User: How does this 75-residue minibinder sit on its target, a dodecin domain-containing protein from Echinostoma caproni?

Target sequence: MSSVPGCRIQWDVTVEGIKSRTDVLIDKARSVYDSIAALTNPSWDEVARKLALFEADYGTERNAIDFTQHVSPDKELRQASCNAARKFSDVEVELE

Starting design: SSLGMRIIRFLKKLYKQVKAILKAKGIKRPTKKDVANAVAEVVKENPEEAREFSDDPDDQRRVFANYFLIRDGLN

A model of the two together, with the target as the first chain:
């Protein structure tokens, strides 16, 4: 697929896509936190690296999902992105 | 809470504090040395939490600086 920056956003974004990406990311976040919390004798260097890699990916994907609420001309896409942003905030509080 | 959760909480706190230190100094594209210096400041202010990782200050600084560099894509 050949895409122009910005145009890719218009072609690829759907309400169901936003919902699915959001749920997948939240499930991954819960899994990472649970796996670390279950460790009894962790190598802290490896735990820190695992968490850093996940947090980088989480931030990138969350920002991409959040971006739609600011730029999409489609009201339903903006609403889905806003709903996702609220879900991310709730999960972040829960995981603290 | 578990030791793992306490460590997660500290790493997240450290990230926020390192970001704040760099911002206060006007550093937008930190070097590895800038990050190491900011990490040292956070560790100095939080010695008991840092000790849960290691008693070795060099190990603490290495692990924490690597955490920040990886998370921010600066490695």
């Amino acid at each position: 697929m050949s895409s122009v920056p910005g145009c890719r956003i218009q072609w690829d974004v759907t309400v169901e896509g936003i919902k699915s990406r959001t749920d997948v990311l939240i499930d991954k976040a819960r899994s990472v936190y649970d796996s670390i919390a279950a460790l009894t004798n962790p190598s802290w260097d490896e735990v820190a690296r695992k968490l850093a890699l996940f947090e980088a990916d989480y931030g990138t994907e969350r920002n991409a999902i959040d971006f739609t609420q600011h730029v999409s001309p489609d009201k339903e896409l903006r609403q889905a992105s806003c709903n996702a942003a609220r879900k991310f905030s709730d999960v972040e509080v829960e995981l603290e | 809470s578990s030791l793992g959760m306490r460590i997660i909480r500290f790493l997240k706190k450290l990230y926020k504090q390192v970001k704040a230190i760099l911002k206060a100094k006007g550093i937008k594209r930190p070097t590895k040395k800038d990050v190491a210096n900011a990490v040292a400041e956070v560790v100095k202010e939080n010695p008991e939490e840092a000790r849960e990782f290691s008693d070795d200050p060099d190990d603490q600084r290495r692990v924490f600086a690597n955490y920040f560099l990886i998370r921010d894509g600066l490695n």

Expert: It rests mainly on a helical face of the target. From the binder's first helix, Leu3, Met5, Ile7, Ile8 and Leu11 cover the target's Tyr33, Ile36, Ala37, Trp44, Ala48 and Leu51, while Lys12 hydrogen-bonds to Tyr33. The binder's third helix sets Phe53 against target Trp44. Its fourth lays Val63, Tyr67, Ile70 and Arg71 along the target from Asp45 to Glu55, with binder Arg62 forming a salt bridge to Asp45.

All structures and binding outcomes here are computed, not measured. Each edit changes the binder and is compared with the best design so far.

User: What does Asp34→Glu do?

Expert: Predicted binding is essentially unchanged. This position in the binder's second helix makes no lasting contact with the target as either residue, and the edit keeps the negative charge. The starting design stays.

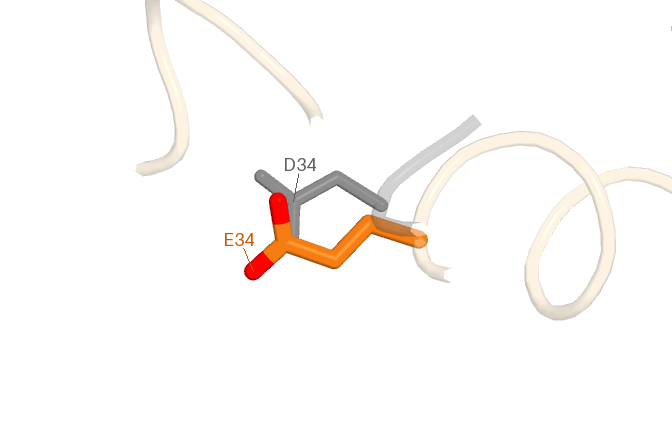
Asp34→Glu has no target residue near enough to draw; close-ups show the old side chain in gray, the new in orange and target residues in blue. In every panel, a dashed line is a polar contact in that particular model; some don't hold up in repeat predictions, and the text doesn't count them.

User: What about reversing a charge with Arg9→Asp?

Expert: It is predicted to be tolerated, with no gain, and is not kept. Arg9, in the first helix, only grazes target Glu96, and aspartate has no steady partner. Elsewhere, binder Ser2 gains a hydrogen bond to the target's Ala37 backbone, while binder Arg62 loses its salt bridge. Arg9 seems too peripheral for its charge to matter much.

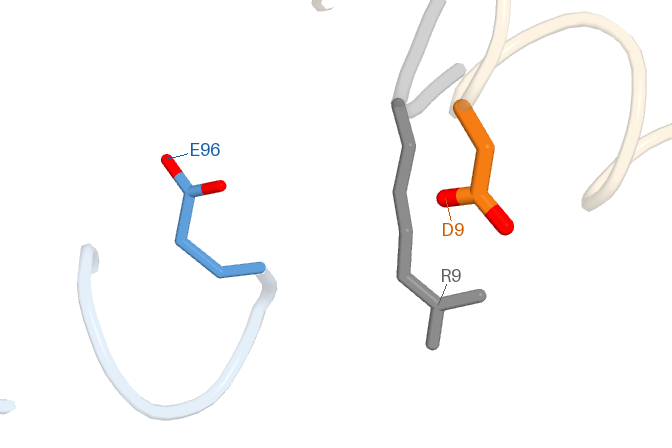
Arg9→Asp, shown with target Glu96.

User: How does Tyr67→Gly fare?

Expert: Predicted binding is far weaker, so the edit is dropped. The tyrosine reaches from the fourth helix across target Ala48, Leu51 and Ala52, whereas glycine just brushes Ala52, and the binder shifts position. Alanines leave room for a broad side chain to lie close to a helix, so removing the ring probably uncovers an important nonpolar patch. Glycine may also loosen the binder's helix.

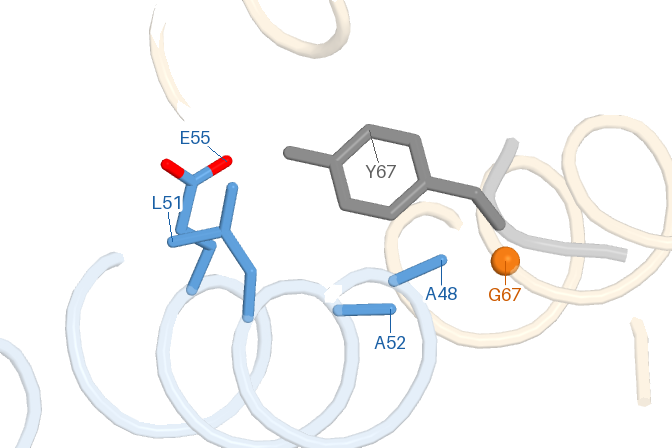
Tyr67→Gly, shown with target Ala48, Leu51, Ala52 and Glu55.

User: And Ile7→Phe, in the first helix?

Expert: This design is predicted to bind better and becomes the best design so far. Isoleucine meets only target Trp44; phenylalanine keeps that contact and extends to Val47 and Ala48. The flat, nonpolar ring likely fills this hydrophobic space more completely. Binder Ser2 also hydrogen-bonds to the target's Ala37 backbone, and binder Lys12 gains a salt bridge to target Glu55, which may contribute.

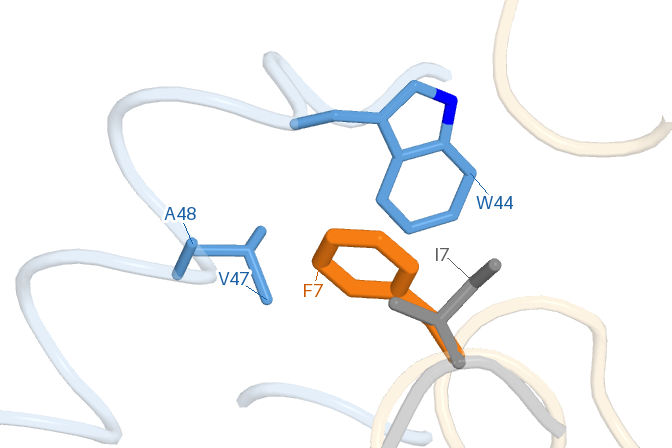
Ile7→Phe, shown with target Trp44, Val47 and Ala48.

User: With Phe7 in place, what does Leu3→Met do?

Expert: The prediction is about level, so Leu3 stays. Both side chains lie against target Trp44 from the start of the first helix, suggesting that either nonpolar shape serves. The binder's Lys12 salt bridge and a backbone hydrogen bond between binder Phe53 and target Trp44 disappear without evident cost.

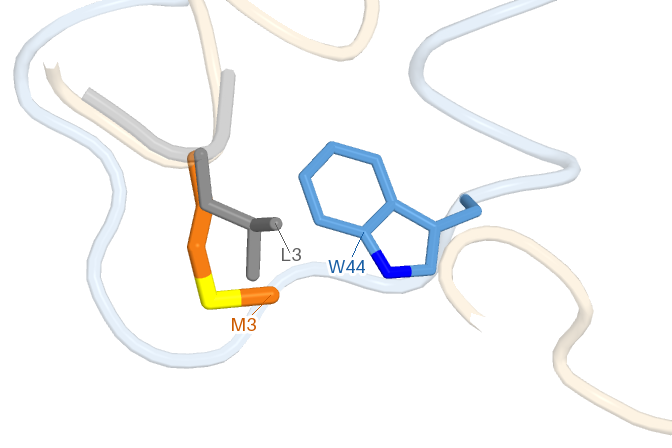
Leu3→Met, shown with target Trp44.

User: What happens with Val63→Asn?

Expert: It comes out behind in the prediction and is set aside. Both residues touch target Asp45 from the fourth helix, and the binder's Lys12 salt bridge is lost. Although an amide might seem a suitable neighbor for aspartate, no hydrogen bond appears between them. Asparagine may be paying to shed water in a spot better suited to a nonpolar group.

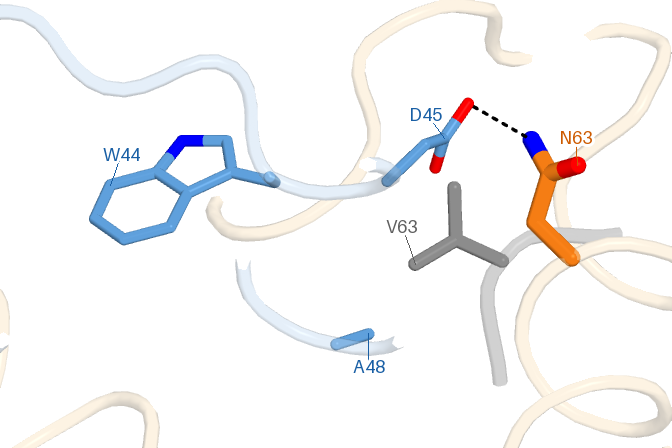
Val63→Asn, shown with target Trp44, Asp45 and Ala48.

User: What about adding a hydroxyl with Phe7→Tyr?

Expert: Predicted binding is weaker, and Phe7 remains. Tyrosine still meets target Trp44 and Val47 but loses Ala48. Its hydroxyl gains no hydrogen bond to the target, so the extra length and polarity plausibly keep the ring from settling as phenylalanine does.

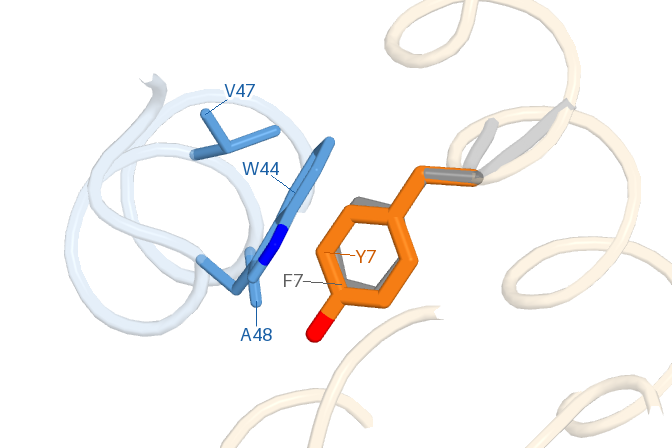
Phe7→Tyr, shown with target Trp44, Val47 and Ala48.

User: How does Lys12→Pro turn out?

Expert: The edit is predicted to be severely damaging and is discarded. Lysine lies against target Tyr33, hydrogen-bonds to it and forms a salt bridge with Glu55; proline manages only a glancing touch on Glu55. Binder Ser2 also loses its hold on target Ala37. Proline lacks the backbone NH that a helix needs, so distortion of the first helix may matter as much as the missing lysine.

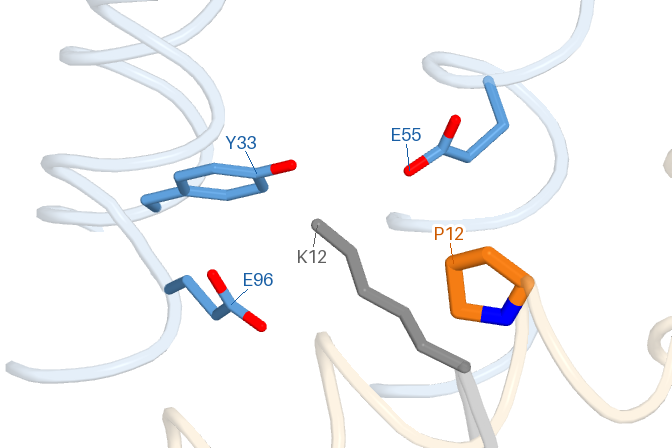
Lys12→Pro, shown with target Tyr33, Glu55 and Glu96.

User: And Tyr67→Asp?

Expert: This design is predicted to bind far worse, so Tyr67 stays. No reliable bound arrangement emerges, which leaves the aspartate's contacts unknown. The tyrosine covers target Ala48, Leu51 and Ala52, and a short, charged group is a poor chemical match for them. Together with the glycine result, this suggests a need for a large, mostly nonpolar side chain.

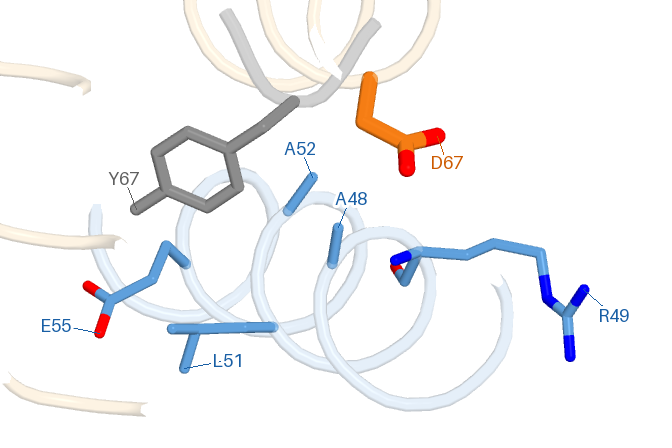
Tyr67→Asp, shown with target Ala48, Arg49, Leu51, Ala52 and Glu55.

User: What does Gly4→Phe do?

Expert: Predicted binding weakens, and the edit is not adopted. Glycine, in the first helix, sits just within reach of target Ile36 and Trp44. Phenylalanine makes real contact with target Pro42, Trp44 and Val47, but binder Ser2 and Met5 both come away from target Ala37. The ring may act as a wedge, adding contacts of its own while lifting its neighbors off the surface.

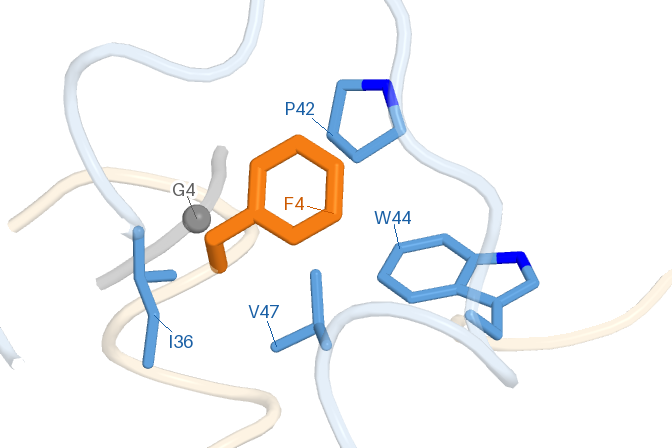
Gly4→Phe, shown with target Ile36, Pro42, Trp44 and Val47.

User: What about Lys16→Glu?

Expert: It makes no real difference to predicted binding and is not carried forward. Neither residue at this first-helix position keeps up a contact with the target, which probably explains why the charge can be reversed.

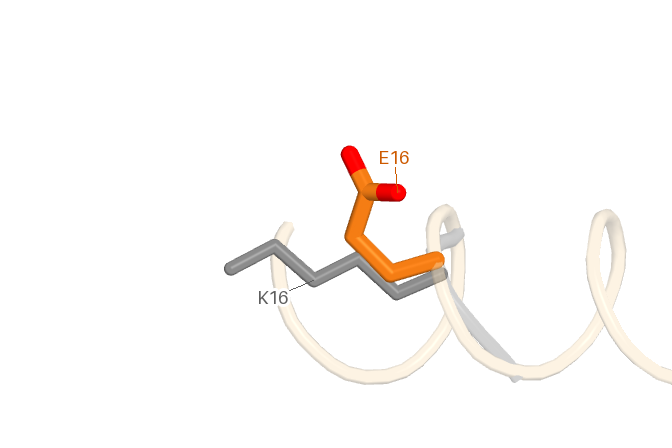
Lys16→Glu, with no target residue near enough to draw.

User: How does Arg62→Gln compare?

Expert: It is predicted to be tolerated, though without benefit, so Arg62 stays. The salt bridge from the fourth helix to target Asp45 disappears, and glutamine finds no steady replacement. The pair apparently adds little, as is common when water competes for both charges.

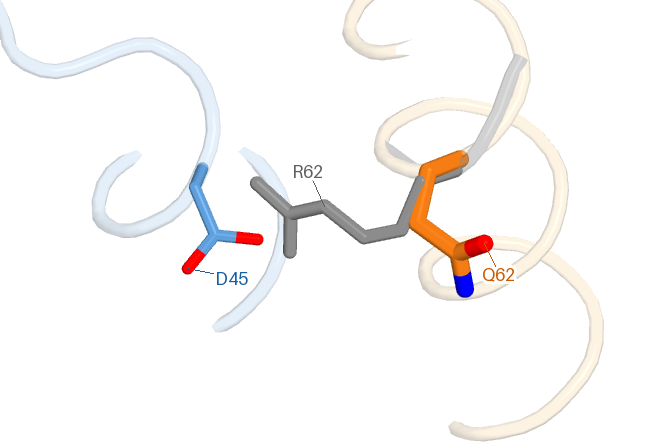
Arg62→Gln, shown with target Asp45.

User: And Val63→Ile?

Expert: It comes out ahead in the prediction, making Ile7→Phe + Val63→Ile the best design so far. Isoleucine keeps valine's contact with target Asp45 and, with one more carbon, also reaches Trp44. Extra nonpolar contact with that ring is the likely benefit, consistent with the setback from polar asparagine. The gain comes despite losing the binder's Lys12 salt bridge and the backbone hydrogen bond between binder Phe53 and target Trp44.

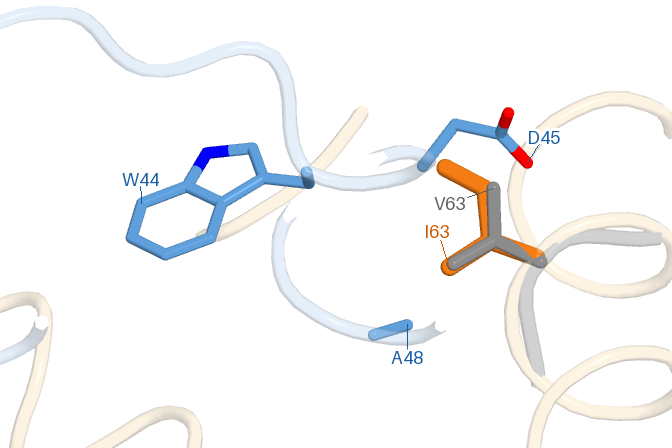
Val63→Ile, shown with target Trp44, Asp45 and Ala48.

User: On that design, what does Phe53→Asp do?

Expert: Predicted binding is much weaker, so the binder keeps Phe53. Its ring rests against target Trp44 from the third helix, while aspartate hardly reaches it. Binder Leu3 also leaves Trp44, and binder Phe7 slips from target Ala48 toward Pro42 and Ser43. Introducing a charge probably disrupts the whole hydrophobic cluster around the tryptophan.

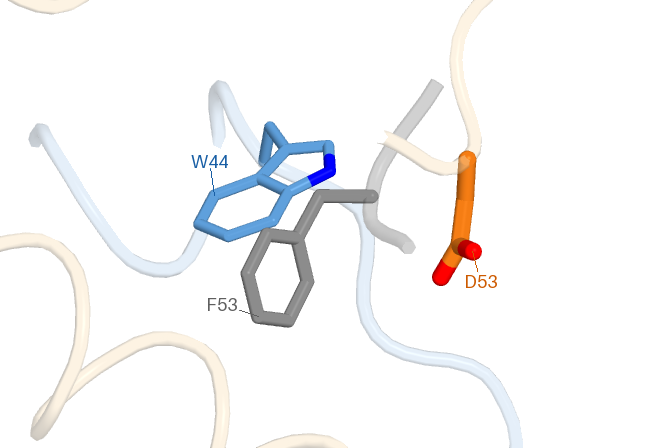
Phe53→Asp, shown with target Trp44.

User: What happens with Ile63→Met?

Expert: The two designs are about even in the prediction, and Ile63 stays. Methionine touches the same target residues, Trp44 and Asp45, although binder Ile70 loses contact with target Arg49. Across the variants at position 63, being nonpolar and long enough to reach Trp44 seems to matter more than exact shape.

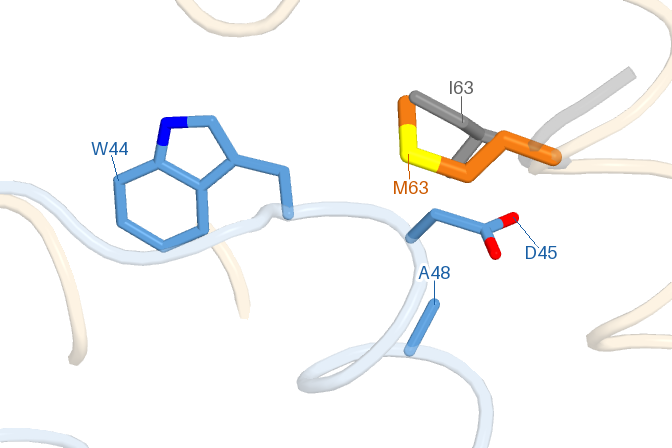
Ile63→Met, shown with target Trp44, Asp45 and Ala48.

User: How about Met5→Ser?

Expert: Predicted binding holds steady, and the edit is left out. Methionine lies against target Tyr33 and Ala37 from the first helix, whereas serine only skims Ala37. That contact appears dispensable, though the contacts alone do not explain why.

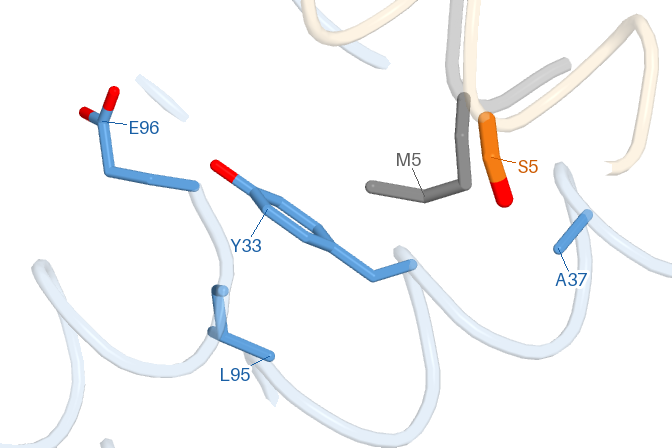
Met5→Ser, shown with target Tyr33, Ala37, Leu95 and Glu96.

User: What does Arg62→Gln do now that its neighbor is Ile63?

Expert: Again the predicted effect is neutral, and Arg62 is retained. Glutamine gives up the salt bridge to target Asp45 and makes no lasting contact. The same result in both settings strengthens the inference that this charge pair is optional.

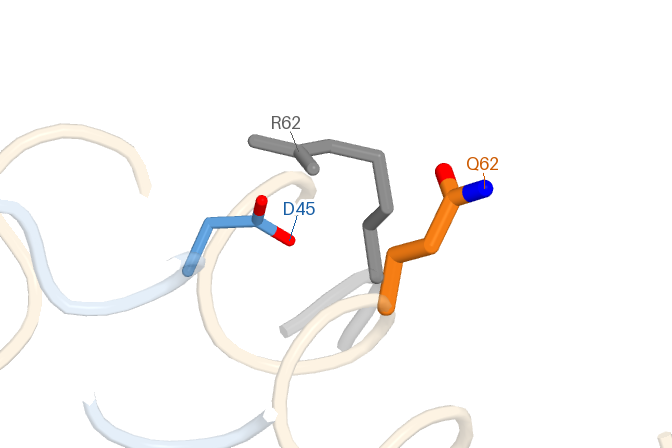
Arg62→Gln in the Ile63 design, shown with target Asp45.

User: And Phe7→Trp?

Expert: It falls far behind in the prediction, so Phe7 stays. Tryptophan keeps target Trp44 and Val47 and adds Pro42 and Ser43, but loses Ala48. In the binder's fourth helix, Ile63 leaves target Asp45 and Ile70 leaves target Arg49. The double ring seems too bulky to seat properly. Of the residues tried here, only phenylalanine reaches target Ala48, and it has the strongest predicted binding.

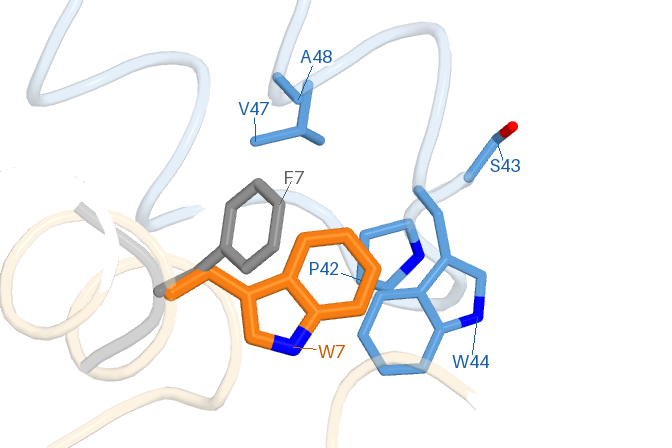
Phe7→Trp, shown with target Pro42, Ser43, Trp44, Val47 and Ala48.

User: What does Arg71→His do?

Expert: Predicted binding is about the same, and the edit is not taken up. Histidine meets target Ala52 and Glu55 from the fourth helix, just as arginine does. Binder Lys12 regains its salt bridge to Glu55, and binder Tyr67 hydrogen-bonds to that glutamate, yet these added polar contacts bring no clear advantage.

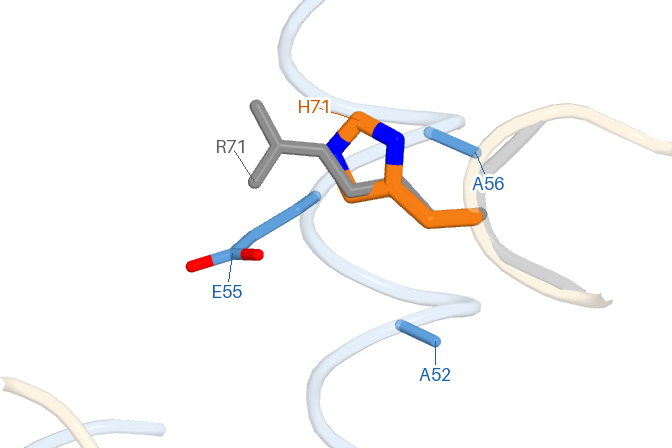
Arg71→His, shown with target Ala52, Glu55 and Ala56.

User: Which design is best overall?

Expert: The one carrying Ile7→Phe + Val63→Ile. It is predicted to bind far better than the starting design, and its interface is modeled with confidence.

Final design: SSLGMRFIRFLKKLYKQVKAILKAKGIKRPTKKDVANAVAEVVKENPEEAREFSDDPDDQRRIFANYFLIRDGLN

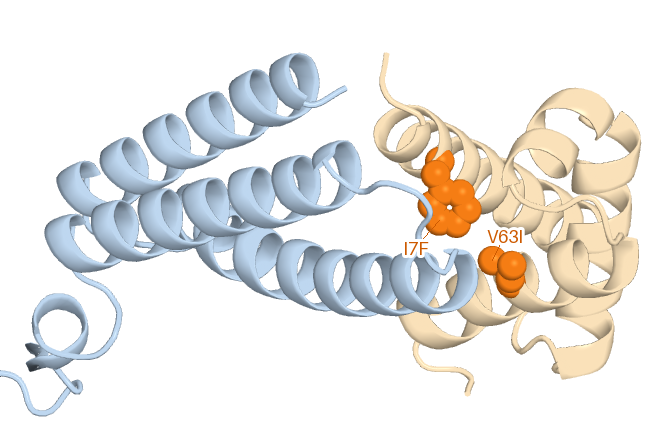
The whole final complex, with the target in pale blue, the binder in pale orange and the side chains that differ from the start as orange spheres.

User: What does this target want from a binder?

Expert: The predictions favor well-fitted nonpolar cover over the target's Trp44, Val47, Ala48, Leu51 and Ala52. On the binder, that means phenylalanine at 7, isoleucine or methionine at 63, and the rings of Phe53 and Tyr67 left in place. Binder Ile8, Leu11 and Ile70 extend this surface, though no edit tests them. The predictions also favor little bulk at position 4 and an unbroken first helix, with Lys12 beside target Tyr33.

There is more freedom at binder positions 3, 5, 9, 16, 34, 62 and 71, where the substitutions tried are neutral in the prediction, and individual salt bridges seem to count for little. The edits to avoid, by these predictions, are aspartate at 53 or 67, glycine at 67, asparagine at 63, proline at 12, and rings that appear not to fit: phenylalanine at 4, and tyrosine or tryptophan at 7.